The target is a JAB domain-containing protein from Xanthomonadaceae.

Target sequence: MGDPDSCGAYFRLRLGNEEREHFEAAFLDSRNRLIATERLFSGTIDGAQVSPRIVAQRALALNATAVVLAHNHPSGHPEPSSADRAITAHLKDILQILDVRLLDHFVVTADQAVSLAVRGML

Starting binder sequence: MSFERMMKAMMEVIKEVDDPEFLKQLLKKLFKKAKKSGDLKAHKKEFKKHMKAAAKAKEDNPELREIILEFLEEIEEEAN

This is the structural model for those sequences.
Amino acid sequence: MGDPDSCGAYFRLRLGNEEREHFEAAFLDSRNRLIATERLFSGTIDGAQVSPRIVAQRALALNATAVVLAHNHPSGHPEPSSADRAITAHLKDILQILDVRLLDHFVVTADQAVSLAVRGML
Amino acid sequence: MSFERMMKAMMEVIKEVDDPEFLKQLLKKLFKKAKKSGDLKAHKKEFKKHMKAAAKAKEDNPELREIILEFLEEIEEEAN
């Protein structure tokens, strides 16, 4: 899981053709090796539906030191929403307290994976 | 990260916790971060206030409440 393009392609294969919204997290070790990718939520993705507790709990249980987040927009509109940005900032704060780095968050469609980190939104 | 931002974020997670082992892990991480940053000493009263509120929020779950109260005792001992 070395760079944004490889990571984006990974999540496009997982999520790009999904008919419903899913929120996934890739949990990484201290050498940035993939420990596991987990689909944590399905359905409407907003601040009320994504539970920071669950992300934090899985990160600690897996002994992750870094996390990459992703979710898809079945509409095909790839731009991160204000809600996407808000939950990302919130999760970053929580993970930082736990010494877990939030490396990126991808918004995924069939055609694209948009990196919040590249957009300066992380 | 400011102390207030850290405590706000952590209290939101603690509010939703239902697993004793996860709660212990969270509190250990929070304590270690606050101790290392000097926030434990600089903000002792506010730290204790948040922990008392967290314990009250868990009054219907004695196991979780006790974990928080034990942590509060550790705060008292370390800040002396």
């Amino acid at each position: 899981m070395g760079d944004p393009d490889s990571c984006g392609a990974y999540f496009r294969l997982r999520l790009g053709n999904e008919e419903r919204e899913h929120f996934e997290a890739a949990f990484l070790d201290s050498r940035n090796r993939l420990i596991a990718t987990e689909r944590l939520f399905s359905g409407t993705i907003d601040g009320a539906q994504v539970s920071p507790r669950i992300v934090a709990q899985r990160a600690l249980a897996l002994n992750a030191t870094a996390v990459v987040l992703a979710h898809n927009h079945p509409s095909g509109h790839p731009e991160p929403s204000s809600a996407d940005r808000a939950i990302t900032a919130h999760l970053k704060d929580i993970l930082q307290i736990l010494d877990v780095r939030l490396l990126d968050h991808f918004v995924v469609t069939a055609d694209q994976a948009v990196s919040l980190a590249v957009r300066g939104m992380l | 990260m400011s102390f207030e931002r850290m405590m706000k974020a952590m209290m939101e997670v603690i509010k939703e916790v239902d697993d004793p082992e996860f709660l212990k892990q969270l509190l250990k991480k929070l304590f270690k971060k606050a101790k290392k940053s000097g926030d434990l000493k600089a903000h002792k009263k506010e730290f204790k206030k948040h922990m008392k509120a967290a314990a009250k929020a868990k009054e219907d779950n004695p196991e979780l409440r006790e974990i928080i109260l034990e942590f509060l005792e550790e705060i008292e001992e370390e800040a002396n």

All structures and outcomes here are computed predictions rather than measurements, and real binding may differ.

With the starting binder as the baseline, the first mutant changes Glu12 to Met and Leu26 to Asp. Glu12, in helix 1, hydrogen bonds to target His90, and Leu26, in helix 2, rests against target Leu98. The result is a large predicted loss. The mutant cannot be placed reliably on the target, so its contacts are unknown. Removing a hydrogen bond and putting a charge beside a leucine could both contribute.

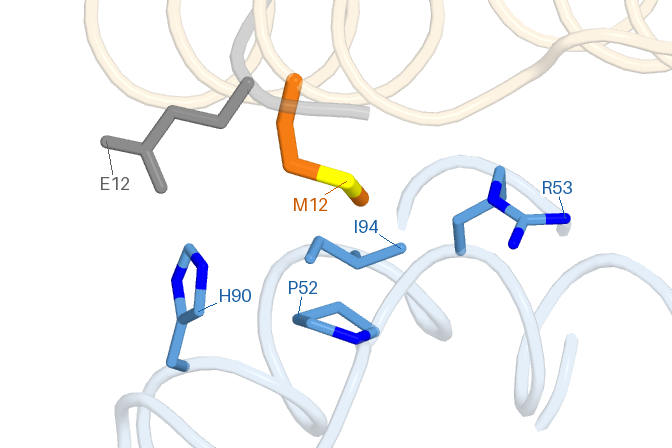
Glu12 to Met, overlaid on the baseline pose near target Pro52, Arg53, His90 and Ile94, with the old side chain gray, the new one orange and target residues blue. Dashes in these pictures mark polar contacts in a single prediction; some don't hold up in repeat predictions, and the text doesn't count them.

The next mutant changes Met1 to His and Met10 to Ile. The binder's terminal Met1 touches target Asp93, Gln96 and Ile97, while Met10 reaches Ile97 from helix 1. A large predicted loss follows. Ile10 keeps its contact but His1 finds no lasting partner, which suggests that nonpolar cover over this target helix matters.

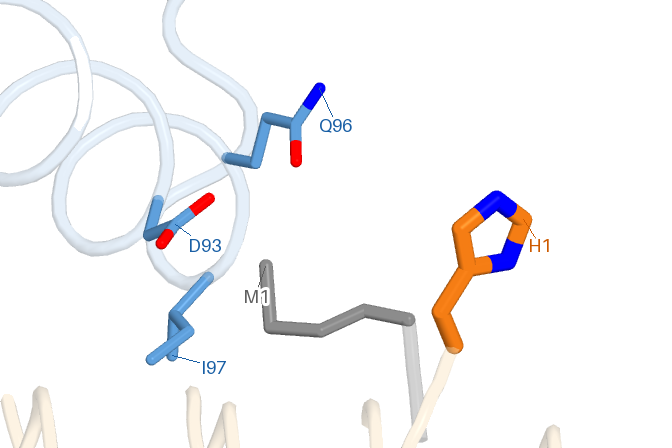
Met1 to His beside target Asp93, Gln96 and Ile97.

Changing Glu12 to Arg and Gln25 to Asn alters the partner of target His90 and a helix 2 residue lying against target Leu60. This gives a predicted loss. Both new residues keep those partners, and binder Asp18 and Lys29 gain contacts with target Arg53 and Leu60, respectively. Binder Leu26 leaves target Leu98, a possible cost, though the contacts offer no clear explanation.

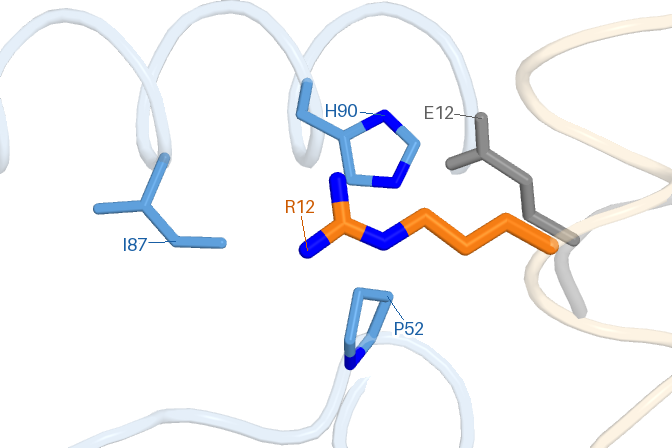
Glu12 to Arg beside target Pro52, Ile87 and His90.

In helix 2, Phe22 changes to Thr and Lys29 to Asp. The ring spans target Ala56, Gln57 and Leu60, and the lysine lies along target Leu98. The predicted loss is large. Thr22 reaches only Gln57, Asp29 stays against Leu98, and binder Glu16 loses its backbone hydrogen bond to target Arg53. Binder Val17 and Leu26 pick up contacts, but these probably cannot replace the ring's broad surface.

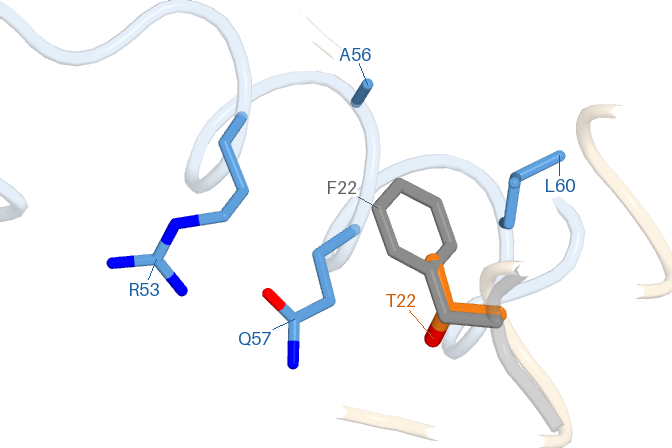
Phe22 to Thr beside target Arg53, Ala56, Gln57 and Leu60.

In helix 1, Val13 changes to Leu and Glu16 to Asp. Val13 touches target Arg53 and Ile94, while Glu16 leans on Arg53 and forms a backbone hydrogen bond with it. Together they bring a predicted loss. The contacts are unchanged and do not explain it, although the bulkier leucine may fit less comfortably.

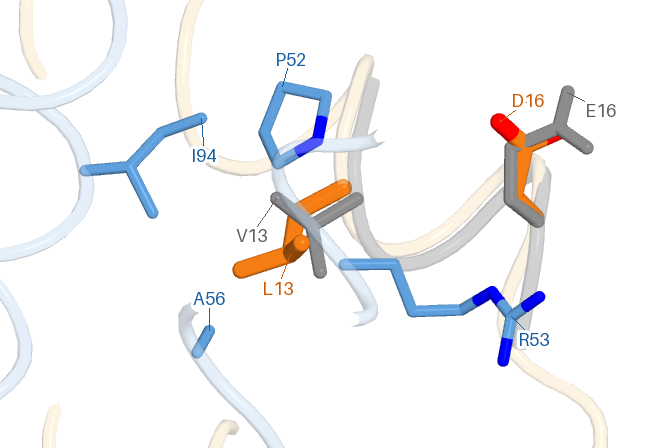
Val13 to Leu and Glu16 to Asp beside target Pro52, Arg53, Ala56 and Ile94.

Another mutant changes Phe22 to Gly and Lys29 to Arg, replacing the ring over target Ala56, Gln57 and Leu60 and the lysine beside target Leu98. It shows a large predicted loss. Gly22 has no stable contact, although Arg29 adds a hydrogen bond to the Leu98 backbone and binder Leu26 reaches Leu60. Glycine is the likelier cause, since it removes the side chain and tends to destabilize helices.

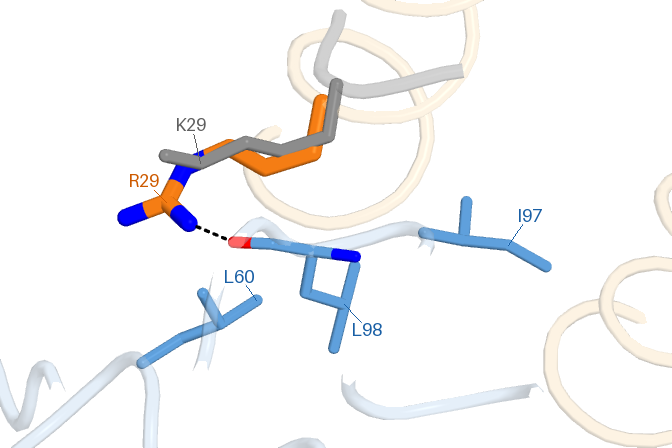
Lys29 to Arg beside target Leu60, Ile97 and Leu98.

Arg5 to Lys and Lys33 to Arg both preserve a positive charge. Arg5, in helix 1, lies against target Asp93 and forms a salt bridge with it. Lys33, in helix 2, pairs with target Asp99, touches Ile97 and hydrogen bonds to the Gln96 backbone. The prediction is essentially unchanged, and the baseline stays. Both salt bridges survive, with Lys5 less closely seated on Asp93 and Arg33 also resting on Gln96, so either basic residue appears to serve.

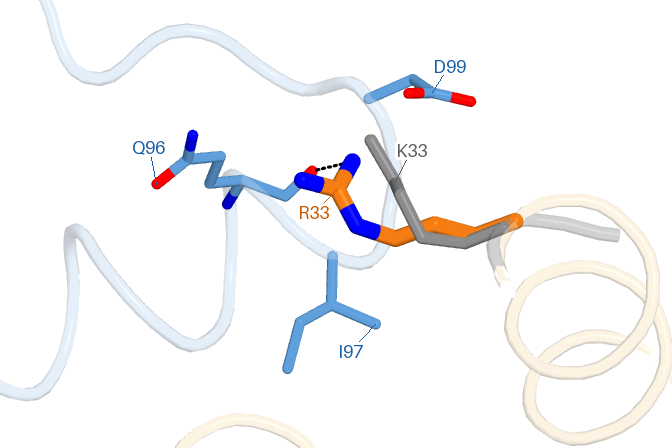
Lys33 to Arg beside target Gln96, Ile97 and Asp99.

Met1 to His is next paired with Met6 to Ile in helix 1. Both methionines touch target Ile97, and Met1 also meets target Asp93 and Gln96. The pair produces a large predicted loss. His1 is again disengaged, and binder Leu26 leaves target Leu98, although Ile6 touches Asp93 and Ile97 and binder Ala9 and Leu30 gain contacts. The two His1 mutants suggest that the terminal methionine matters, but neither isolates it.

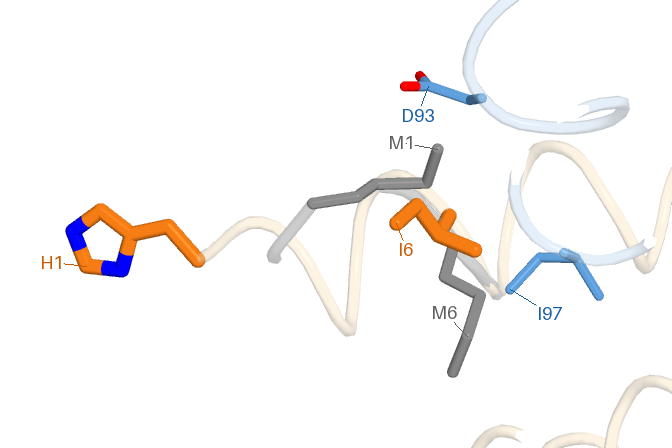
Met1 to His and Met6 to Ile near target Asp93 and Ile97, with the old binder overlaid on the new pose.

Glu16 to Asp is now combined with Val17 to Ala in the adjoining loop. Glu16 contacts target Arg53, including through a backbone hydrogen bond, whereas Val17 only grazes it. This yields a predicted gain, and both changes enter the baseline. Asp16 keeps those contacts and adds a salt bridge to Arg53, while Ala17 remains marginal. Binder Asp18 also pairs with that arginine, and Phe22 settles against it. Since Asp16 formed no such bridge alongside Leu13 and Val17, its neighbours may determine whether the acidic groups can gather around the positive charge.

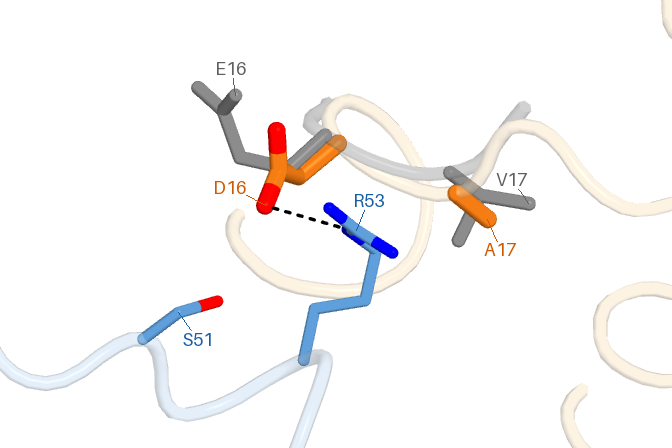
Glu16 to Asp and Val17 to Ala beside target Ser51 and Arg53.

On this baseline, Lys29 and Lys33 both change to Arg. The former touches target Leu98, and the latter target Gln96, Ile97 and Asp99. Neither a gain nor a loss is predicted, and the lysines remain. Arg29 adds a hydrogen bond to the Leu98 backbone and Arg33 lies more fully against Gln96. These additions may be worth little because water competes for such polar groups.

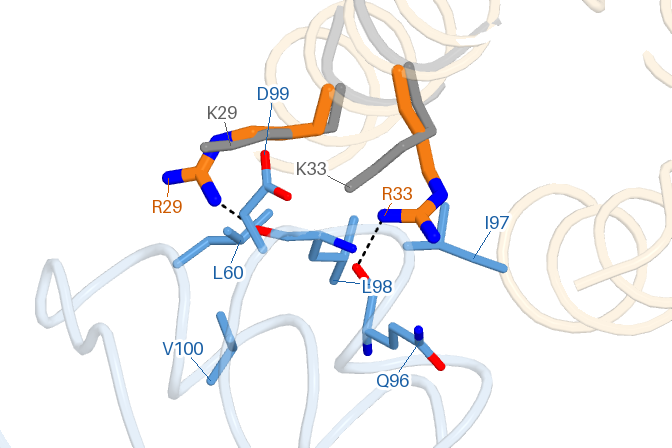
Lys29 to Arg and Lys33 to Arg beside target Leu60 and the stretch from Gln96 to Val100.

The following mutant returns Asp16 to Glu and changes Phe22 to Met. Both old residues engage target Arg53, and the ring also covers target Ala56, Gln57 and Leu60. A predicted loss results. Glu16 still touches Arg53 but lacks the salt bridge and backbone hydrogen bond, and Met22 misses Leu60. Binder Val13 also leaves Arg53, while Met10 and Leu26 gain contacts elsewhere. A looser hold on the arginine is a plausible cause, though either change could be responsible.

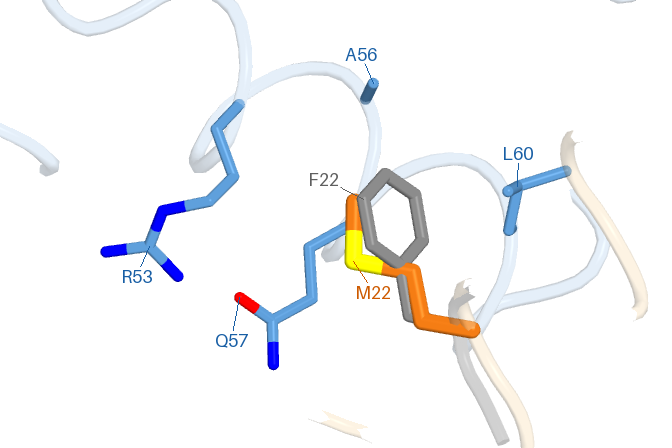
Phe22 to Met beside target Arg53, Ala56, Gln57 and Leu60.

Arg5 to Tyr and Asp18 to Ser replace residues that form salt bridges with target Asp93 and Arg53, respectively. The predicted outcome is about level, so neither is kept. Tyr5 rests on Asp93 and hydrogen bonds to it, while Ser18, in the loop, has no regular partner. Binder Lys29 gains target Leu60, and Met1 loses target Gln96. Both bridges may be dispensable, unless the changes offset each other.

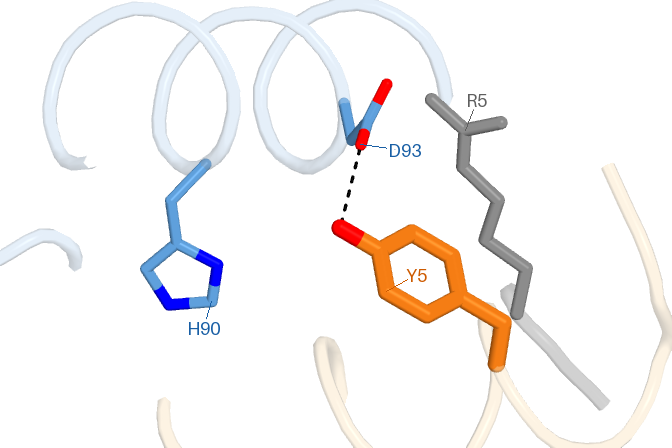
Arg5 to Tyr beside target His90 and Asp93.

Next, Val13 changes to Trp and Asp16 to Tyr. The valine sits against target Arg53 and Ile94, and the aspartate pairs with Arg53. There is a large predicted loss. No reliable binding arrangement emerges, so new contacts cannot be assigned. Two bulky rings may crowd this site while also removing a charge that complements the arginine.

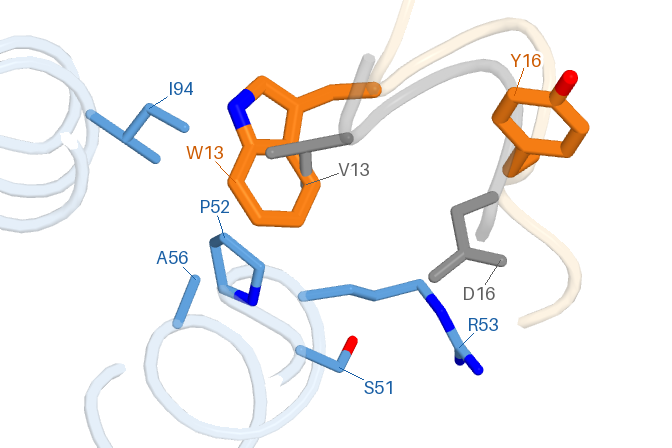
Val13 to Trp and Asp16 to Tyr near target Ser51, Pro52, Arg53, Ala56 and Ile94.

Asp16 to Tyr also appears with Arg5 to Asn, altering the salt bridge partners of target Arg53 and Asp93. Here the predicted loss is large. Tyr16 retains the backbone hydrogen bond and lies against Arg53 without a salt bridge, and Asn5 falls out of contact. Losing charge pairing at both ends of helix 1 probably weakens its predicted attachment.

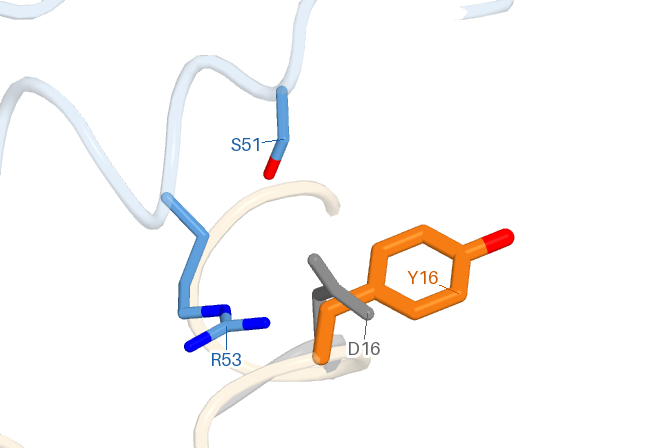
Asp16 to Tyr beside target Ser51 and Arg53.

A further mutant changes Ala9 to Leu and Ile67 to Ala. Ala9, in helix 1, only brushes target Asp93, Ile94 and Ile97, and Ile67, in helix 4, has no persistent contact with the target. The outcome is a predicted gain, and this mutant becomes the baseline. Leu9 sits against those same target residues, Ala67 stays uninvolved, and binder Met1 loses target Gln96. Leucine probably fills a nonpolar gap beside the isoleucines, although an indirect contribution from Ala67 cannot be excluded.

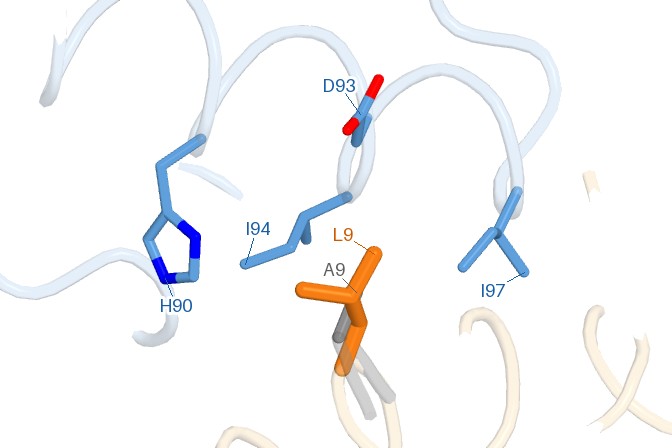
Ala9 to Leu beside target His90, Asp93, Ile94 and Ile97.

Gln25 to Met comes with Lys44 to Arg. In the current baseline, Gln25 touches target Leu60 and hydrogen bonds to its backbone, while Lys44, in helix 3, has no regular target partner. The prediction hardly moves, and the baseline is retained. Met25 keeps the Leu60 contact without the hydrogen bond, and Arg44 remains unengaged. Added nonpolar surface may compensate for the missing bond.

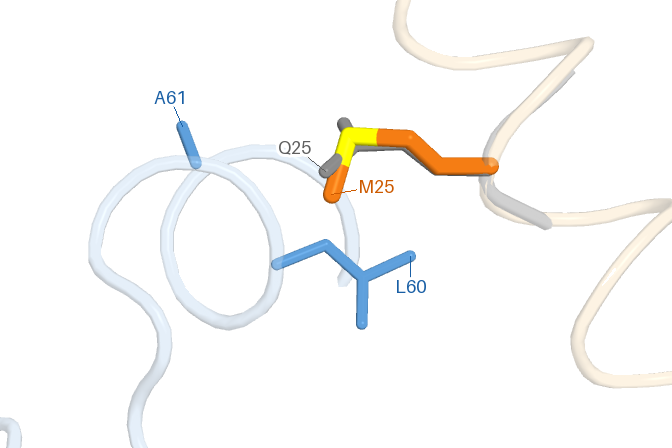
Gln25 to Met beside target Leu60 and Ala61.

Another mutant changes Asp16 to Leu and Lys29 to His. Asp16 now hydrogen bonds to target Ser51 as well as engaging Arg53, and Lys29 spans target Leu60 and Leu98. The combination gives a predicted loss. Leu16 touches Arg53 without any polar bonds, and His29 reaches only Leu98. Binder Val13 loses its contact with Arg53, Asp18 its salt bridge, and Lys33 its hydrogen bond to target Gln96. Disruption around the arginine likely contributes, as may the shorter reach of histidine.

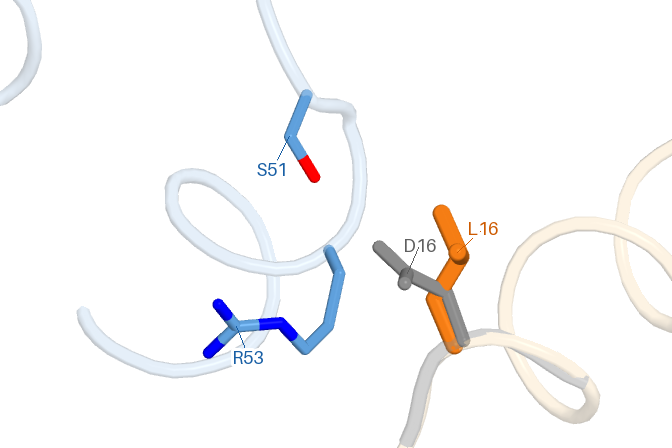
Asp16 to Leu beside target Ser51 and Arg53.

The best design overall carries Ala9 to Leu, Glu16 to Asp, Val17 to Ala and Ile67 to Ala. It represents a predicted gain over the starting binder, and its interface is modelled with confidence.

Final binder sequence: MSFERMMKLMMEVIKDADDPEFLKQLLKKLFKKAKKSGDLKAHKKEFKKHMKAAAKAKEDNPELREAILEFLEEIEEEAN

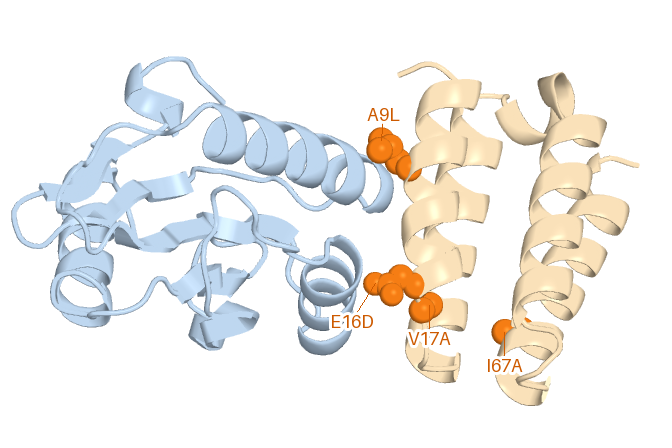
The whole final complex, with the target pale blue, the binder pale orange and side chains that differ from the start shown as orange spheres.

Against this target, the predictions favor a nonpolar binder face bordered by complementary charges. Binder Met1, Met6, Leu9, Met10 and Val13 cover the patch around target Ile94 and Ile97. On helix 2, the broad ring of Phe22 covers target Arg53, Ala56, Gln57 and Leu60, and Leu26 meets target Leu98. Around target Arg53, the favored arrangement is a short acidic side chain at binder position 16 with alanine beside it. At the edges, binder Glu12 hydrogen bonds to target His90, and basic residues at positions 5 and 33 pair with target Asp93 and Asp99. Lysine and arginine appear interchangeable at binder positions 5, 29 and 33, and Tyr5, Ser18 and Met25 seem tolerated.

The predictions disfavor mutants that replace the binder's Phe22 with a smaller or more flexible residue, put histidine at position 1, enlarge Val13, remove the charge at 16, replace Glu12, or set an aspartate against target Leu98. Because every mutant carries two changes, these preferences for individual positions remain inferences.